Interviewer: The target is the bacterial regulatory protein ArsR: MKEDAYEMYASIFKALAHPKRIMIVELLSKYGELCVCSIAQKLNIDQPSVSKHLNILKNAGIVRSEKKGLTVNYKLQTPCILNSLKCAANIIKEDLKGKFSLSTEIDFEIDEQKIREGD

The starting minibinder is: GAEEGKRYIKREMRKFLKELKKAGVPGADKVIATMEEAAEEIDPSNPKDVIEVIALAKAFVLLMIEKAKSQ

Folding the sequences together gives this model.
């Protein structure tokens, strides 16, 4: 049934809905494959935290691990689809930032109301 | 603050549920419940994180709607 595909999308969203995990996926998209130590160094966070996030991503089928000699490297399982979703999300994110900057009914603290710092 | 961020997330998820149901996406209630649960891990007082999670959720909702339309 096609119901399973939609539940799979929701499960992928669940695994990605964390700032650190989004950053890990972006790094793996950029570099292809990385070990835990490289990811930790690039994100300036501890290796146990990176390992925990990678396990969450691996259990959701987003990344896979490969043993290369004495190290374990991680890479995206299906990079094309994930990159397309992140690209769409980035476009939507920029649109939402613009709307909040127009002094809408929602009062979030987004960089002094007139932010341009969505670097 | 935090209560405003939580309220915004709930409101957007309810809108997403209506759109999924309108498009005939099977299991829309369960899909949105899963997405709401995942969003609970976001700091609702952090506007950047709130915007990012809602943008990601909307990207997934649009994908699901397009898939349902192509059936």
């Amino acid at each position: 049934m096609k119901e399973d595909a939609y539940e799979m999308y929701a499960s992928i969203f669940k695994a990605l809905a964390h700032p650190k995990r989004i950053m890990i996926v972006e790094l793996l998209s950029k570099y292809g494959e990385l070990c835990v130590c490289s990811i930790a160094q690039k994100l300036n966070i501890d290796q146990p935290s990176v390992s925990k996030h990678l396990n969450i991503l691996k259990n959701a089928g987003i990344v896979r691990s490969e043993k290369k000699g004495l190290t374990v490297n991680y890479k995206l399982q299906t990079p094309c689809i994930l990159n397309s979703l992140k690209c769409a999300a980035n476009i939507i994110k920029e649109d939402l930032k613009g709307k909040f900057s127009l002094s809408t009914e929602i009062d979030f603290e987004i960089d002094e109301q007139k932010i341009r710092e969505g670097d | 603050g935090a209560e405003e961020g939580k309220r915004y997330i709930k409101r957007e998820m309810r809108k997403f549920l209506k759109e999924l149901k309108k498009a005939g996406v099977p299991g829309a209630d369960k899909v949105i419940a899963t997405m709401e649960e995942a969003a609970e891990e976001i700091d609702p007082s952090n506007p950047k994180d709130v915007i990012e999670v809602i943008a990601l959720a909307k990207a997934f909702v649009l994908l699901m709607i397009e898939k349902a339309k192509s059936q």

Designer: Every structure and binding outcome here comes from prediction, not measurement.

Interviewer: The first variant combines p.Gly27His and p.Glu41Asn. The binder's loop residue Gly27 grazes the target's Glu3, and Glu41, in helix 2, grazes the target's His18. Do these changes weaken binding?

Designer: No, predicted binding looks unaffected, so the starting design remains the parent. His27 rests against the target's Glu3, while Asn41 only brushes its Ala17. Both positions seem peripheral.

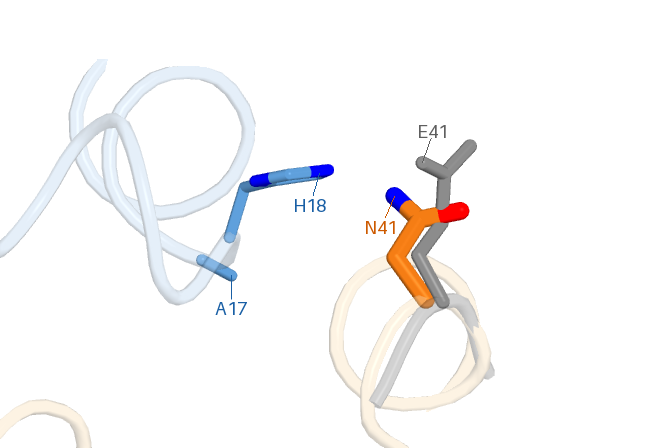
The change p.Glu41Asn near Ala17 and His18, with the old side chain gray, the new one orange and target residues blue. In every panel, a dashed line is a polar contact in that particular model; the text follows the consensus of the predictions, so the two can differ.

Interviewer: The binder's Ala38, in helix 2, touches the target's Phe13 and Lys14. Phe60, in helix 3, lies against the target's Tyr9, Ile12, Phe13, Leu16 and Leu85. If I introduce p.Ala38Trp and p.Phe60Ile, does binding go down?

Designer: Yes, predicted binding drops sharply, and no reliable complex emerges. Tryptophan may crowd a snug site, and isoleucine may underfill a broad hydrophobic one, but I can't separate their effects.

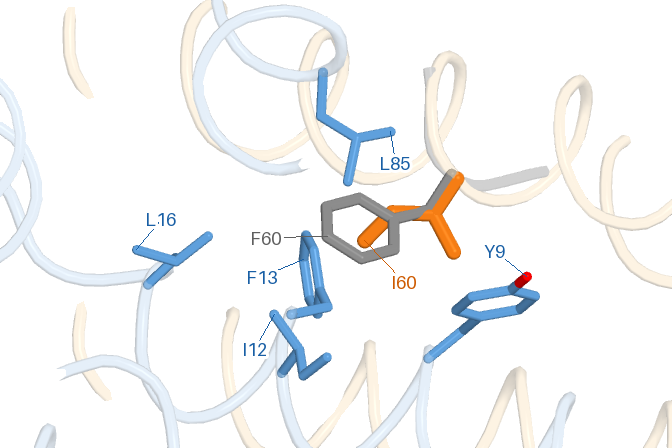
The change p.Phe60Ile, overlaid on the parent's pose, beside the target's Tyr9, Ile12, Phe13, Leu16 and Leu85.

Interviewer: In helix 3, Ala57 meets the target's Phe13, and Met64 its Tyr6 and Tyr9. Is a variant with p.Ala57Met and p.Met64Trp worth synthesizing for tighter binding?

Designer: No, it is predicted to bind far worse, without a dependable placement on the target. Both changes add bulk against aromatic rings, so either could overfill the interface.

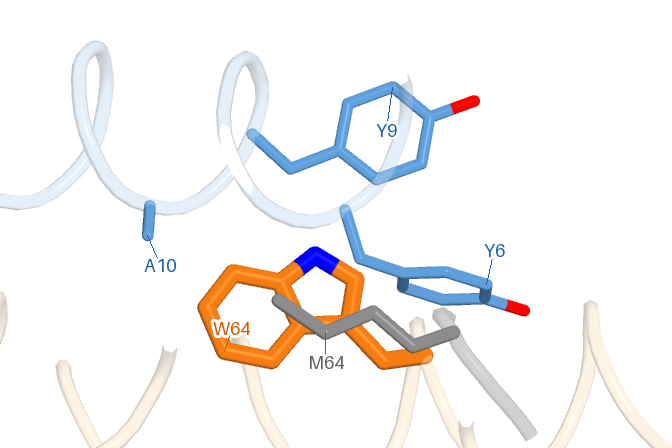
The change p.Met64Trp near the target's Tyr6, Tyr9 and Ala10.

Interviewer: Val53, also in helix 3, touches the target's Phe13. Does p.Val53Phe make a better binder than the parent?

Designer: Yes, it is the better binder in the predictions and becomes the parent. Phe53 keeps that contact and reaches the target's Ala17, probably covering hydrophobic surface that valine leaves open. Helix 2 gains contacts too, with the target's Ala10, Lys14 and His18.

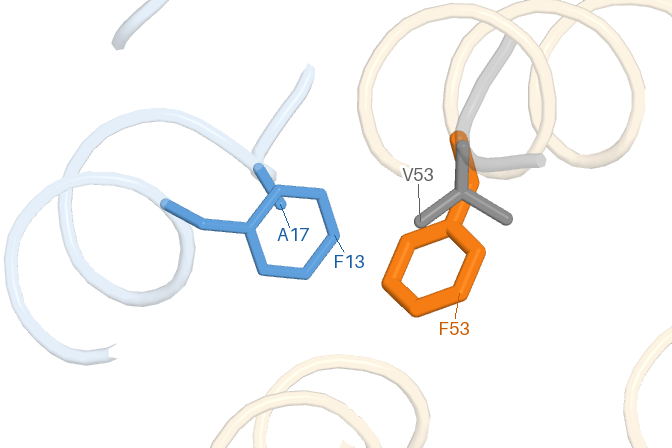
The change p.Val53Phe beside the target's Phe13 and Ala17.

Interviewer: Judge p.Phe60Ile with p.Lys67Ile. Phe60 still occupies its hydrophobic patch, and Lys67, late in helix 3, lies along the target's Tyr6 and Tyr9. Does binding drop?

Designer: Yes, modelled binding falls steeply. Ile67 keeps both tyrosines and adds the target's Met1, but Ile60 loses the target's Ile12 and Leu16. Both variants containing Ile60 fare badly, which suggests the site needs a larger side chain, though neither isolates that change.

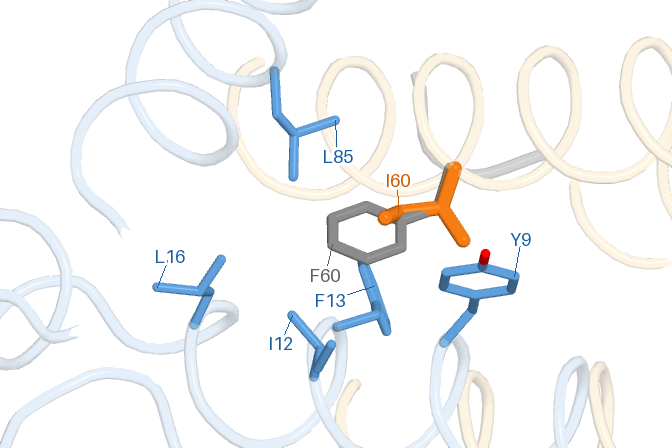
The change p.Phe60Ile among the target's Tyr9, Ile12, Phe13, Leu16 and Leu85.

Interviewer: In this parent, Glu41 touches the target's His18 and forms a salt bridge with its Arg21. True or false: p.Glu41Asp would boost affinity.

Designer: False; predicted affinity stays level, and the parent stays. The shorter Asp41 keeps the histidine contact but loses the salt bridge. That pairing apparently adds little, as is common for charges near solvent.

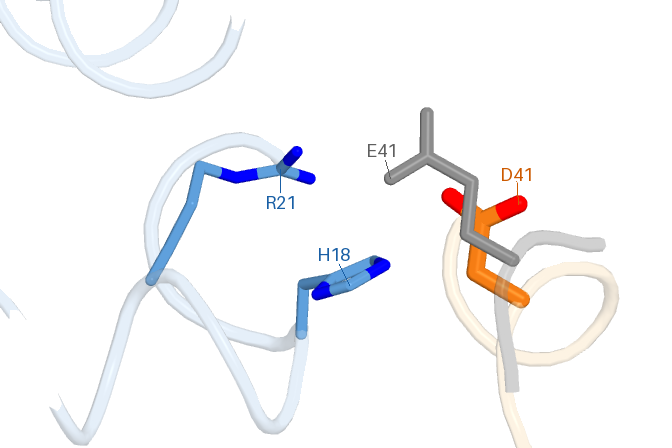
The change p.Glu41Asp near the target's His18 and Arg21.

Interviewer: The binder's loop residue Ile42 skims the target's Ala17 and Pro19. Ala68, at the end of helix 3, makes a backbone hydrogen bond to the target's Tyr6. Do p.Ile42Glu and p.Ala68Ile weaken binding?

Designer: Yes, they weaken predicted binding greatly. Ile68 keeps the bond and adds packing on that tyrosine, while Glu42 hardly reaches the target. The binder shifts, losing contacts with the target's His18, Ile22 and Lys93. Replacing Ile42 with a charge might disturb the binder's own packing, but either change could be responsible.

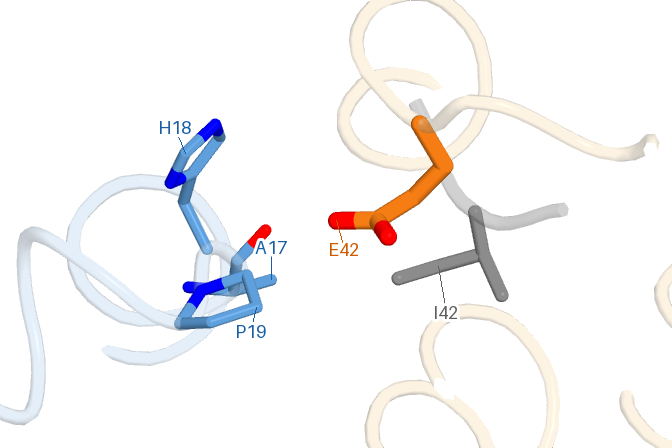
The change p.Ile42Glu near the target's Ala17, His18 and Pro19.

Interviewer: Met35, in helix 2, contacts the target's Ala10 and Phe13. Leu56, in helix 3, contacts its Phe13, Leu16 and Ala17. If I introduce p.Met35Lys and p.Leu56Met, does binding go down?

Designer: Yes, it plunges in the prediction, leaving no trustworthy bound arrangement. Methionine preserves leucine's hydrophobic character, whereas lysine brings a charge to a nonpolar patch. I suspect Lys35 more, though the pair can't establish that.

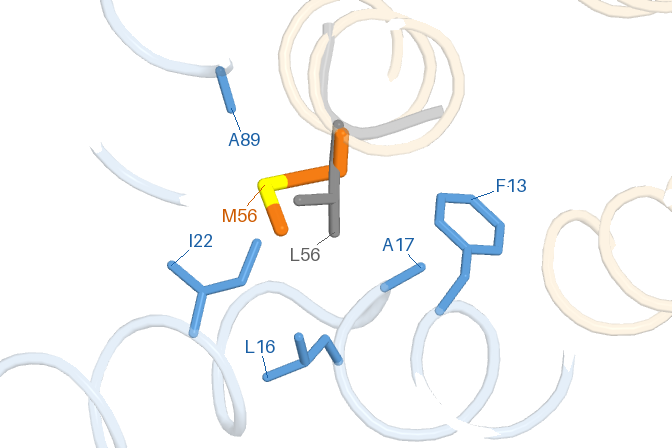
The change p.Leu56Met, overlaid on the parent's pose, near the target's Phe13, Leu16, Ala17 and Ile22.

Interviewer: Back to Ala68 and its backbone bond to the target's Tyr6. Is p.Ala68Val worth synthesizing?

Designer: Yes, likely worth it: predicted binding improves, and this becomes the parent. Val68 keeps the same bond while the binder repositions. Ile51, Ala55 and Leu56 gain the target's Ile92, Ala88 and Ser84, respectively. Ile51 and Ala55 leave the target's Lys93, and the binder's Tyr8 leaves the target's Phe100. The new seating of helix 3 may account for the gain; Val68's own contacts don't explain it.

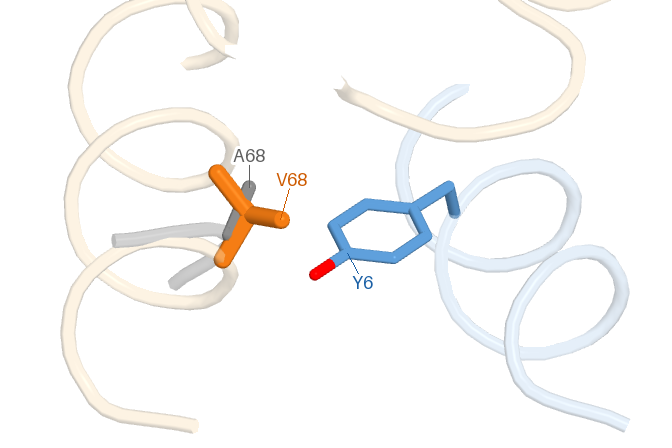
The change p.Ala68Val beside the target's Tyr6.

Interviewer: Met35 still sits against the target's Ala10 and Phe13. Does p.Met35Asn alone give a better binder?

Designer: No, it is a far poorer binder by prediction, with no convincing docked structure. Short, polar asparagine probably can't replace methionine's hydrophobic packing. That also fits the earlier result with lysine here.

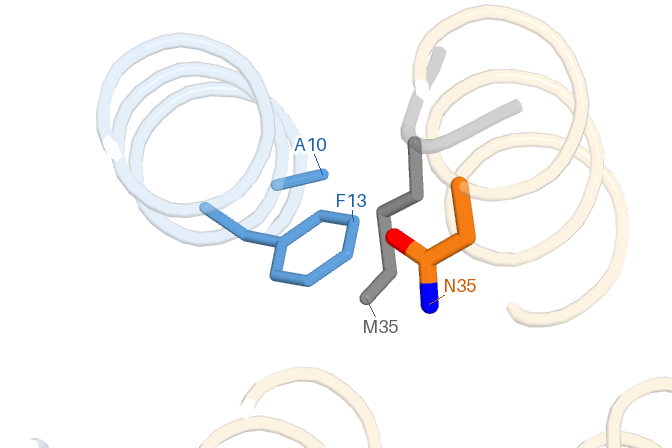
The change p.Met35Asn near the target's Ala10 and Phe13.

Interviewer: Judge p.Lys58Ala, where the helix 3 lysine leans on the target's Ile91. Does binding drop?

Designer: Yes, computed binding drops. Ala58 touches the target's Ile92 instead, and the binder moves, giving up the contacts with Ile92, Ala88 and Ser84 that Ile51, Ala55 and Leu56 gained with Val68. New contacts around the target's Lys97 and Phe100 apparently don't compensate. Lysine may help hold helix 3 in place.

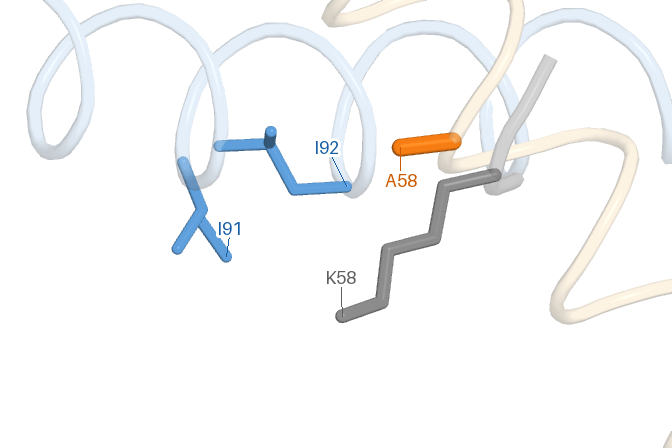
The change p.Lys58Ala near the target's Ile91 and Ile92.

Interviewer: Leu56 now touches the target's Phe13, Leu16, Ala17, Ser84 and Ala88. True or false: p.Leu56Gln would boost affinity.

Designer: False; predicted affinity goes down. Gln56 forms a hydrogen bond with the target's Ser84 but loses its Leu16 and Ala17, and the contacts of helix 2 rearrange. The bond probably can't pay for placing an amide in mostly nonpolar surroundings.

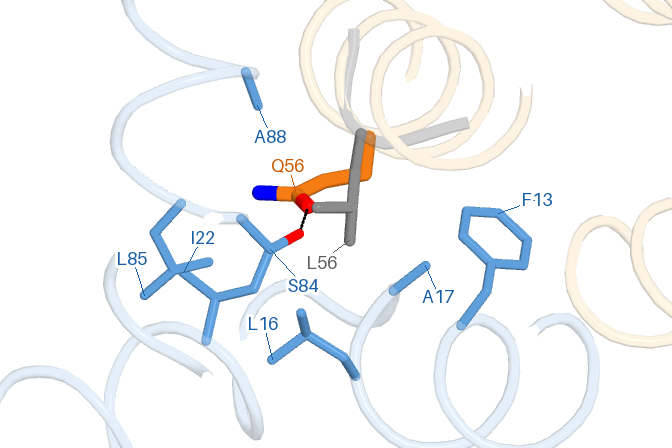
The change p.Leu56Gln among the target's Phe13, Leu16, Ala17, Ser84 and Ala88.

Interviewer: The binder's Gly1 has no lasting target contact, and Lys58 rests on the target's Ile91. Do p.Gly1Glu and p.Lys58Arg weaken binding?

Designer: Yes, they do in the prediction. Glu1 makes no lasting contact either, and Arg58 keeps the isoleucine, but Leu56 loses the target's Ser84, as it does with Ala58. Lysine's particular shape may matter beyond its charge, although I can't exclude an effect of Glu1.

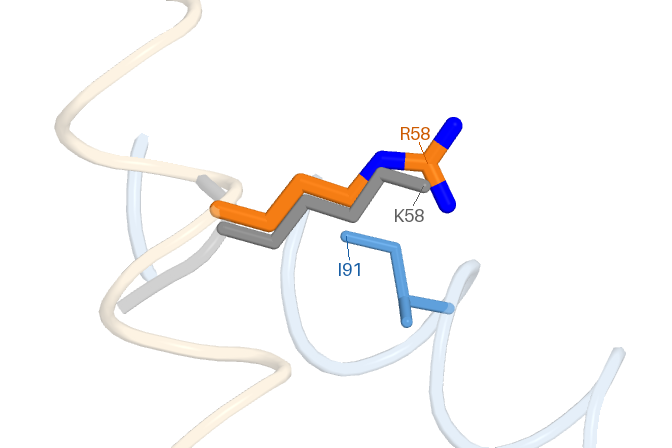
The change p.Lys58Arg beside the target's Ile91.

Interviewer: Glu52, in helix 3, touches the target's Ile22. Phe60 now contacts the target's Tyr9, Ile12, Phe13, Leu16 and Ser84. If I introduce p.Glu52Val and p.Phe60Tyr, does binding go down?

Designer: No, predicted binding goes up, making this the parent. Val52 meets the target's Phe108 instead. Tyr60 loses the target's Leu16 but keeps the other contacts and adds a hydrogen bond to Ser84. Unlike Gln56, it gains that bond while retaining a large nonpolar surface. Trading a charge for hydrophobic packing at 52 could help too, so neither change gets sole credit.

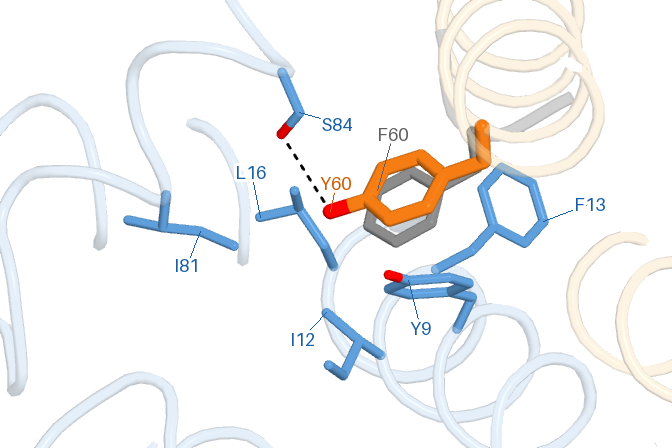
The change p.Phe60Tyr among the target's Tyr9, Ile12, Phe13, Leu16 and Ser84.

Interviewer: Val31, in helix 2, sits against the target's Tyr6. Is p.Val31Pro worth synthesizing?

Designer: No, it is expected to bind much worse, and the complex can't be modelled with confidence. Proline lacks the backbone amide hydrogen used in helical bonding, so it may distort helix 2 as well as alter the tyrosine contact.

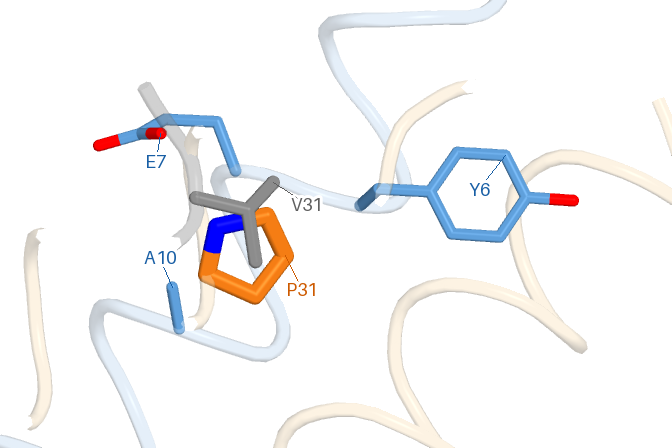
The change p.Val31Pro, overlaid on the parent's pose, near the target's Tyr6, Glu7 and Ala10.

Interviewer: Ala59, in helix 3, touches the target's Cys87, while Tyr60 lies against its Tyr9, Ile12 and Phe13 and bonds to its Ser84. Do p.Ala59Phe and p.Tyr60Asn make a better binder?

Designer: No, the predicted binder is far poorer. Phe59 touches the target's Ser84 and Cys87, but Asn60 loses Ile12 and Ser84, including the hydrogen bond. Leu56 also loses the target's Leu16. Removing the ring at 60 is a plausible cause, consistent with the isoleucine variants, though added bulk at 59 may contribute.

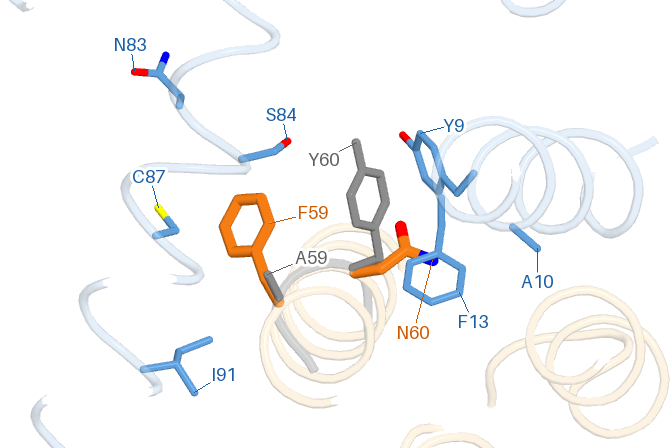
The changes p.Tyr60Asn and p.Ala59Phe near the target's Tyr9, Phe13, Ser84 and Cys87.

Interviewer: Which design comes out best overall?

Designer: The one carrying p.Val53Phe, p.Ala68Val, p.Glu52Val and p.Phe60Tyr. It is predicted to bind far better than the start, with a confidently modelled interface: GAEEGKRYIKREMRKFLKELKKAGVPGADKVIATMEEAAEEIDPSNPKDVIVFIALAKAYVLLMIEKVKSQ

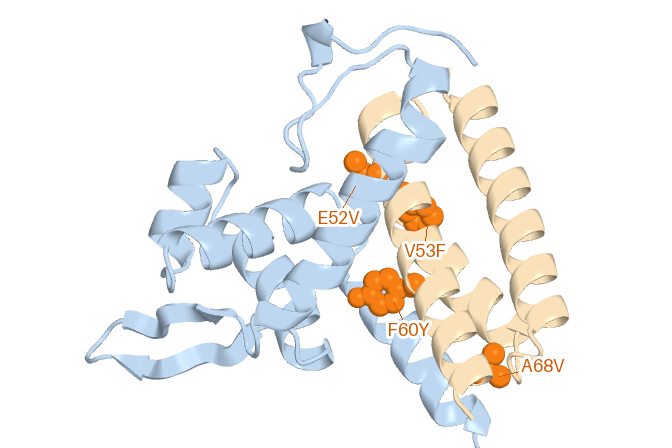
The whole final complex, with the target pale blue, the binder pale orange and side chains that differ from the start as orange spheres.

Interviewer: What does this target want from a binder?

Designer: The predictions favor hydrophobic coverage of the target helix bearing Tyr6, Tyr9 and Phe13, and of the surface from Ser84 to Ile92. On the binder, that means methionine at 35, phenylalanine at 53, leucine at 56 and an aromatic ring at 60. Tyrosine there, bonding to the target's Ser84, does best in combination with Val52 against the target's Phe108.

They also favor valine at 68, which seems to influence how the binder sits, and lysine at 58, which in the final model lies on the target's Ile91 and pairs with its Asp95. Position 41 tolerates shorter polar residues.

They disfavor polar replacements at 35 and 56, and proline at 31. From paired changes alone, so less certainly, they also warn against losing the ring at 60, putting a charge at 42, and adding bulk at 38, 57, 59 or 64.